# A nanobody against a bacterial cupin protein

The starting design is a 117-residue nanobody that sits against strands and loops of a bacterial cupin domain-containing protein, mainly through CDR2. Every structure and binding effect described here is computed, not measured.

Target sequence: MLREILTDRSDVLVRRVVLEPGEAMPWHTDPCRRFTVVVRGERIAIEFRDSGERITVPVHPGLADWDEPDPRVHRAVNDGTVPYEEVVLFFRDPPGCDPQPEHPGSA

Starting nanobody: QVQLAESGGGLVQPGGSLRLSCSASGGSFNFPRMGWYRQAPGKQRELVASIIKYLGYVTNYADSVKGRFTISRDNVEKRVYLEMNNLKPEDTAVYYCNADRAGVDYWGQGTQVTVSS

Numbering runs sequentially along each chain, without an antibody scheme. In CDR2, binder I52, Y54, L55 and V58 cover a largely hydrophobic surface that includes target I46, F48, I55, V57 and L63, while binder K53 faces target D65 and D67. In CDR1, binder N30 rests on target E68, and binder R33 pairs with target E53.

Each step makes substitutions in the template, the best binder so far, and is compared with it.

## The CDR2 loop

K53S is predicted to weaken binding. The lysine forms salt bridges with target D65 and D67 and a hydrogen bond to the backbone of target W66. Serine is short and uncharged, so it probably cannot serve this acidic patch, and the variant has no reliable placement on the target.

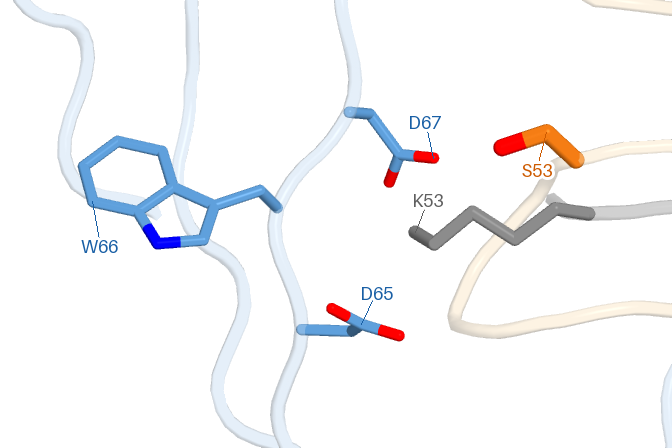
K53S near target D65, W66 and D67, with the old side chain in gray, the new one in orange and target residues in blue. These views use one predicted model apiece and draw its polar contacts as dashes; the text counts only contacts that most of the models share.

With G56P, predicted binding is also weaker. The glycine only grazes target V57, yet proline leaves the binding mode uncertain. Lost contacts explain little here; the loop may need a backbone shape that glycine adopts easily.

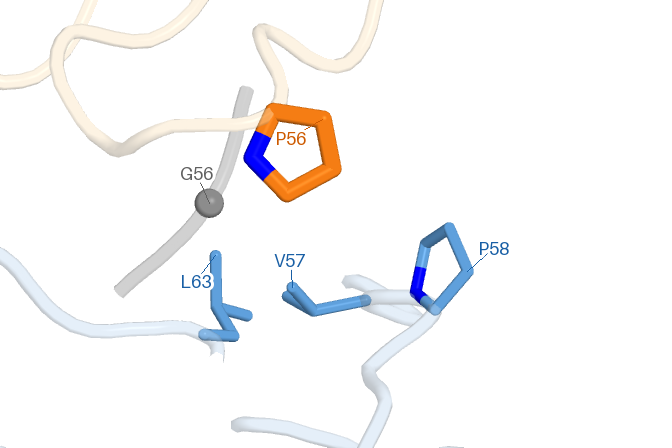
G56P, laid onto the earlier design's pose, near target V57, P58 and L63.

L55M weakens predicted binding. The leucine nestles against target T36, V38, V59 and L63, and its backbone hydrogen-bonds to target D67. Methionine is also hydrophobic but yields no dependable pose, which suggests that shape matters at this site.

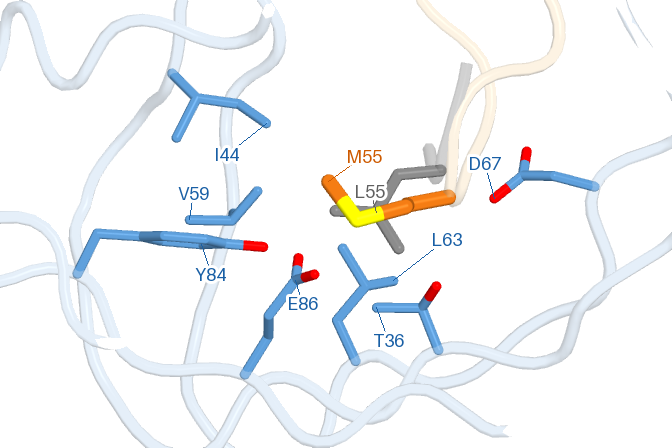
L55M among target T36, I44, V59, L63, D67, Y84 and E86.

I52H is predicted to strengthen binding and becomes the template. Isoleucine lies against target I55 alone. Histidine keeps that contact, adds target F48, and hydrogen-bonds to target E53 and R72. A ring that can both pack and hydrogen-bond seems suited to this border between nonpolar and charged surface.

Its neighbours adjust too. Binder S50 gains a hydrogen bond to target E53, and binder Y54 and L55 reach target V57. Binder Y54 loses its hold on target F48 and D70, and binder K53 stops packing on target D65.

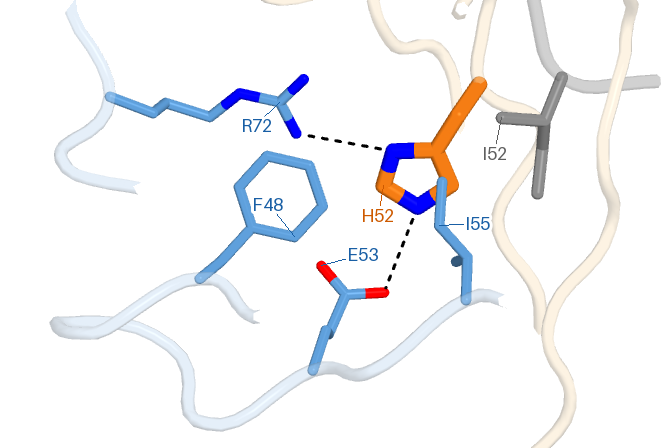
I52H beside target F48, E53, I55 and R72.

## Around the target's P69–R72 loop

P32I, in CDR1, leaves predicted binding about the same. Proline brushes target D70 and R72, whereas isoleucine packs against R72. The closer contact is not enough to change the template.

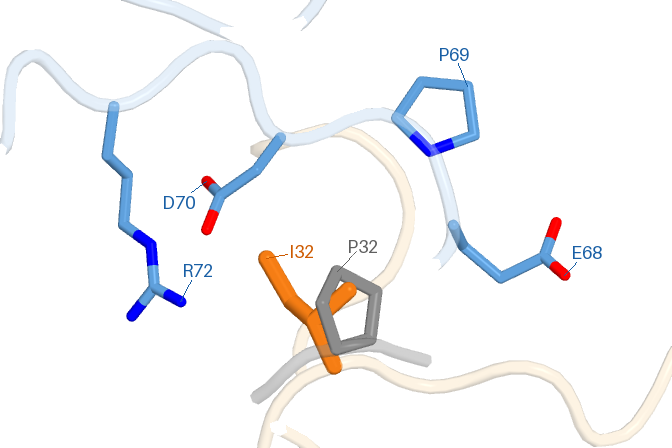
P32I near target E68, P69, D70 and R72.

A102V, in CDR3, likewise makes no clear difference to predicted binding and is not kept. Alanine skims target P71, and valine skims P69 as well, but neither packs firmly at this edge of the interface.

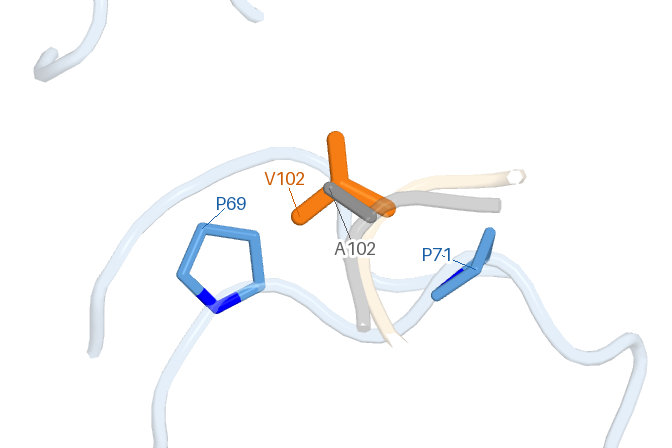
A102V near target P69 and P71.

For P32I/K53R, predicted binding is stronger, and both substitutions enter the template. Binder I32 again packs on target R72. Binder R53 keeps the lysine's salt bridges to target D65 and D67 and its bond to the W66 backbone. Since P32I alone is neutral, the gain appears to need the arginine, whose broad charged group may fit the acidic patch better. K53R is not tested alone, however, so the two may act together.

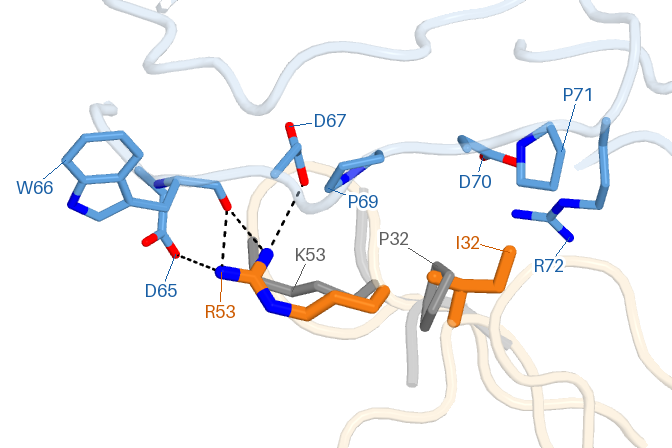
P32I/K53R with target D65, W66, D67 and the stretch from P69 to R72.

## Along the target's E53–P58 strand and beside R72

H52K/V58W makes predicted binding much weaker, with no trustworthy pose. It removes the histidine that bonds to target E53 and R72, and the valine that lies on target I55 and V57. Lysine could repel target R72, and tryptophan could be too bulky, but their effects cannot be separated.

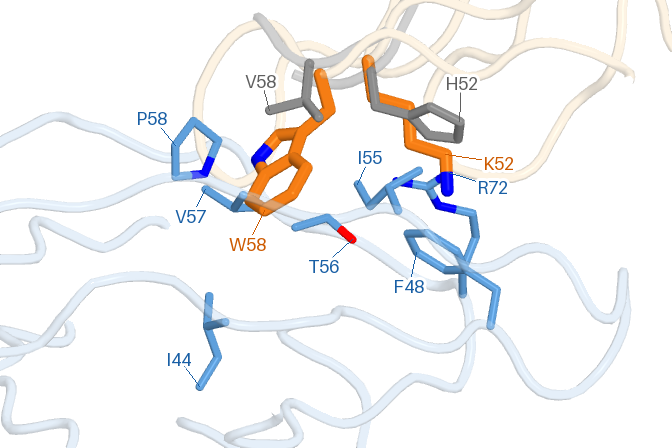
H52K/V58W, laid onto the earlier design's pose, near target I44, F48, I55 to P58, and R72.

Predicted binding is also far weaker with I32Y/S50A. In the template, binder I32 packs on target R72 and binder S50 hydrogen-bonds to target E53. Alanine lacks the hydroxyl for that bond, and tyrosine may crowd the target's loop. The complex cannot be modelled with confidence, and either change could be responsible.

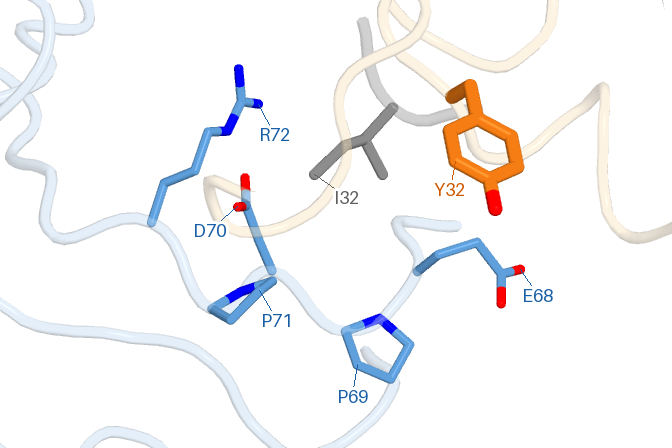
I32Y, laid onto the earlier design's pose, beside target E68 to R72.

V58H is predicted to strengthen binding greatly and is carried forward. Like valine, histidine packs on target I55 and V57, but it also hydrogen-bonds to the backbone of target T56. The gain plausibly comes from satisfying a polar group on the strand while still covering its hydrophobic side chains.

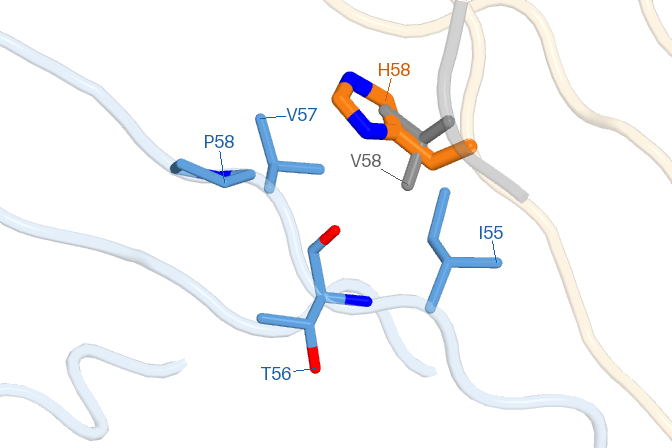
V58H along target I55, T56, V57 and P58.

R33H/H58R gives weaker predicted binding. Binder R33 forms a salt bridge with target E53 and packs on target R72, whereas histidine hardly reaches either. Binder R58 still covers target I55 and V57 but lacks the bond to the T56 backbone. Elsewhere, binder L55 gains contact with target V57 and binder I32 loses target R72. Each substitution gives up a polar interaction, so both may contribute.

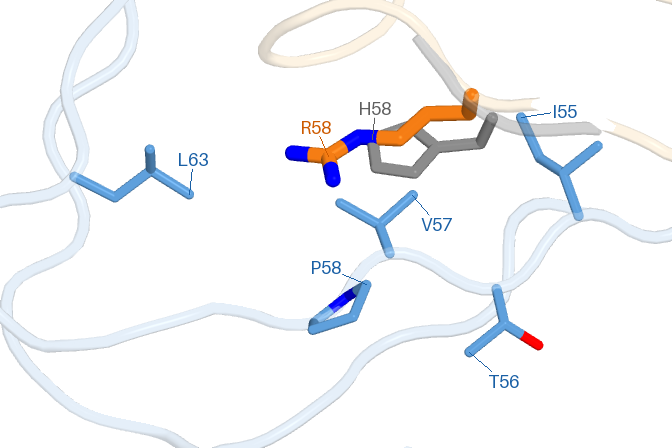
H58R beside target I55, T56, V57, P58 and L63.

With G56R, predicted binding is much weaker. The glycine now makes only glancing contact with target D65, and arginine leaves the pose unresolved despite that nearby acid. Together with G56P, this suggests that the loop depends on glycine's small size or backbone freedom.

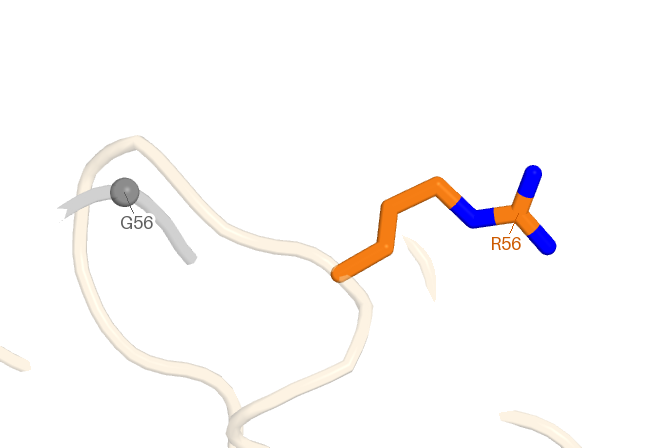
G56R, laid onto the earlier design's pose, with no target residue close enough to be drawn.

R33D is predicted to weaken binding greatly. Binder R33 pairs with target E53 while sitting near the like charge of target R72. Aspartate reverses this, pairing with R72 and facing the like charge of E53. The backbone of binder G56 gains a bond to target D65, but binder H52 loses target F48 and its bond to R72, and framework L47 loses target E53. The new salt bridge apparently cannot repay the disruption around it.

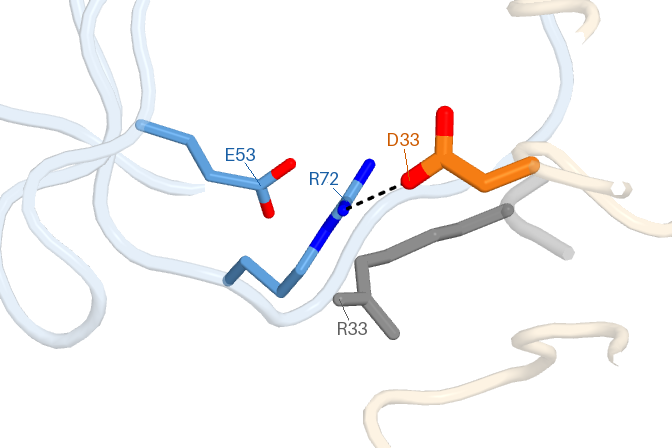
R33D with target E53 and R72.

S50N also leaves predicted binding far weaker. Asparagine hydrogen-bonds to target E53 just as serine does, and binder N30 gains contact with target E68. However, E53 loses its salt bridge to binder R33 and its packing with binder L47. The larger side chain probably preserves its own bond at its neighbours' expense.

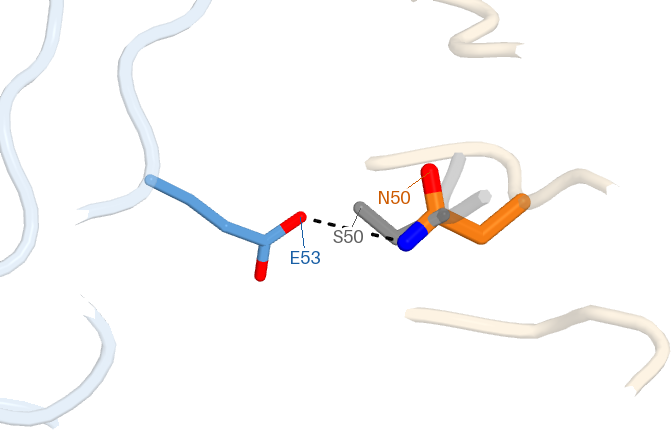
S50N beside target E53.

## The CDR2 tip and the CDR1 flank

Y54N/H58R greatly weakens predicted binding, and no convincing pose emerges. Binder Y54 packs on target I46, a contact that a small polar asparagine is unlikely to replace, and binder H58 supplies the bond to the target T56 backbone. The earlier variant with H58R kept its pose, which casts suspicion on Y54N without isolating it.

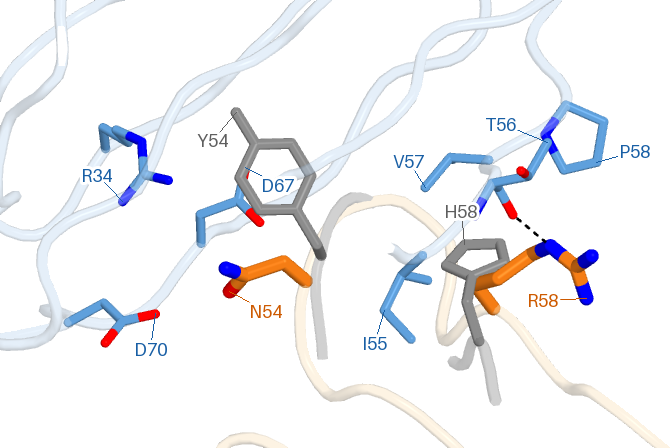
Y54N/H58R with target R34, I55 to P58, D67 and D70.

For L55H, predicted binding is weaker. In this template the leucine packs on target T36 and L63, with its backbone bonded to target D67. Histidine keeps T36 and the backbone bond, and adds another hydrogen bond to D67, but loses L63. Hydrophobic fit seems to be worth more here than the added polar contact.

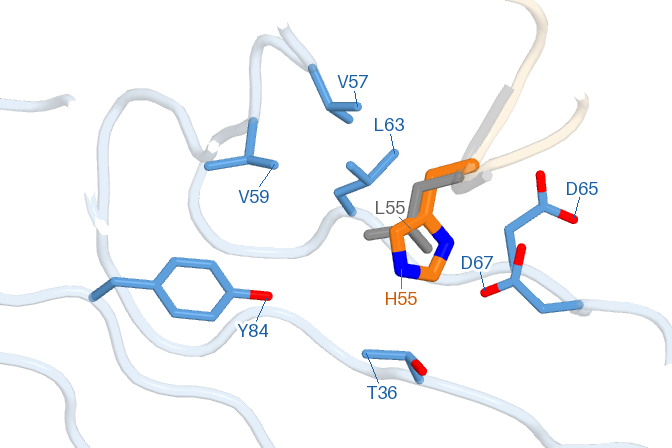
L55H among target T36, V57, V59, L63, D65, D67 and Y84.

I32F makes predicted binding much weaker. The isoleucine packs on target D70 and R72, while the phenylalanine variant cannot be placed reliably. This echoes I32Y/S50A and suggests that a site that accepts proline or isoleucine has little room for an aromatic ring.

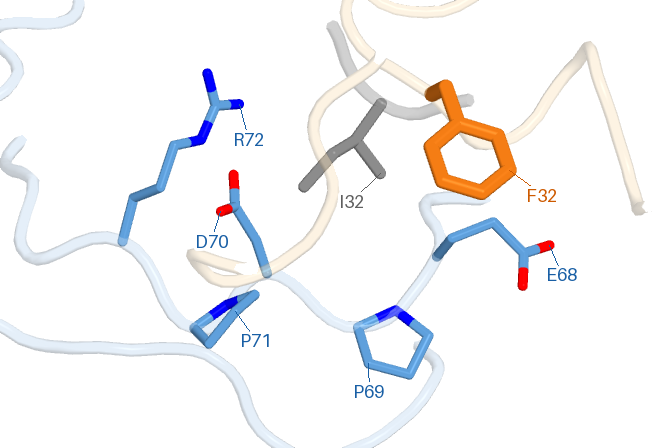
I32F, laid onto the earlier design's pose, beside target E68 to R72.

L55V is predicted to weaken binding sharply. Leucine's contacts with target T36, L63 and D67 disappear, and valine finds no lasting partner. The pose shifts, and binder R33 no longer sits close to target R72. Since methionine and histidine also fare worse, leucine's particular length and branching probably help seat the loop.

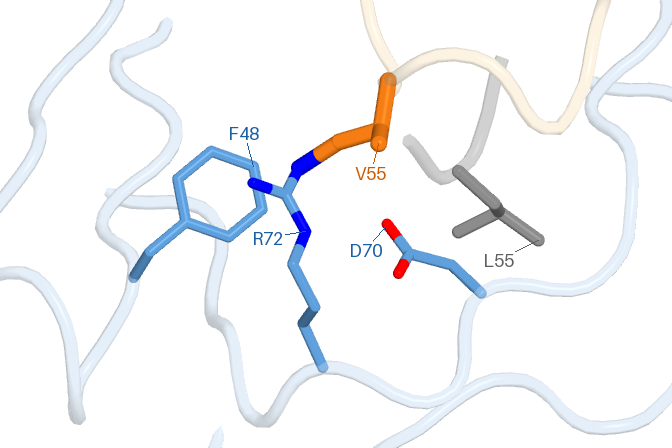
L55V, with the old binder laid onto the new pose, near target F48, D70 and R72.

## What this target wants

The best design carries P32I/I52H/K53R/V58H. Its predicted binding is much stronger than the starting design's, and its interface is modelled with confidence.

Final nanobody: QVQLAESGGGLVQPGGSLRLSCSASGGSFNFIRMGWYRQAPGKQRELVASIHRYLGYHTNYADSVKGRFTISRDNVEKRVYLEMNNLKPEDTAVYYCNADRAGVDYWGQGTQVTVSS

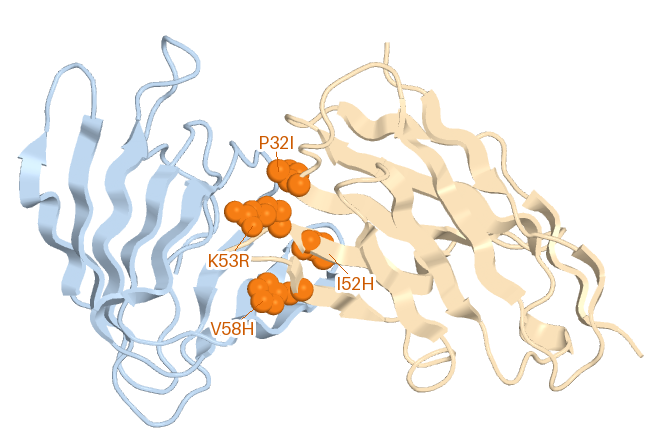
The whole final complex, with the target in pale blue, the binder in pale orange and side chains that differ from the start as orange spheres.

The predictions favor an interface carried by CDR2. Histidines at binder positions 52 and 58 combine packing with hydrogen bonds, the first to target E53 and R72 and the second to the target T56 backbone. Binder position 53 suits a long, positive side chain facing target D65. Leucine at binder position 55 fits against target T36 and L63, and glycine is preferred at 56. Binder Y54 covers target I46, though its role is less directly tested.

Around target E53, the predictions favor arginine at binder position 33 and a small serine at 50, with framework L47 and N60 packing alongside. Isoleucine suits binder position 32, next to target D70 and R72.

They disfavor aromatic rings at binder position 32, a negative charge at 33, asparagine at 50, serine at 53, and every replacement tried for binder L55 or G56. A new hydrogen bond or salt bridge appears to help most when the packing and pairing around it largely survive.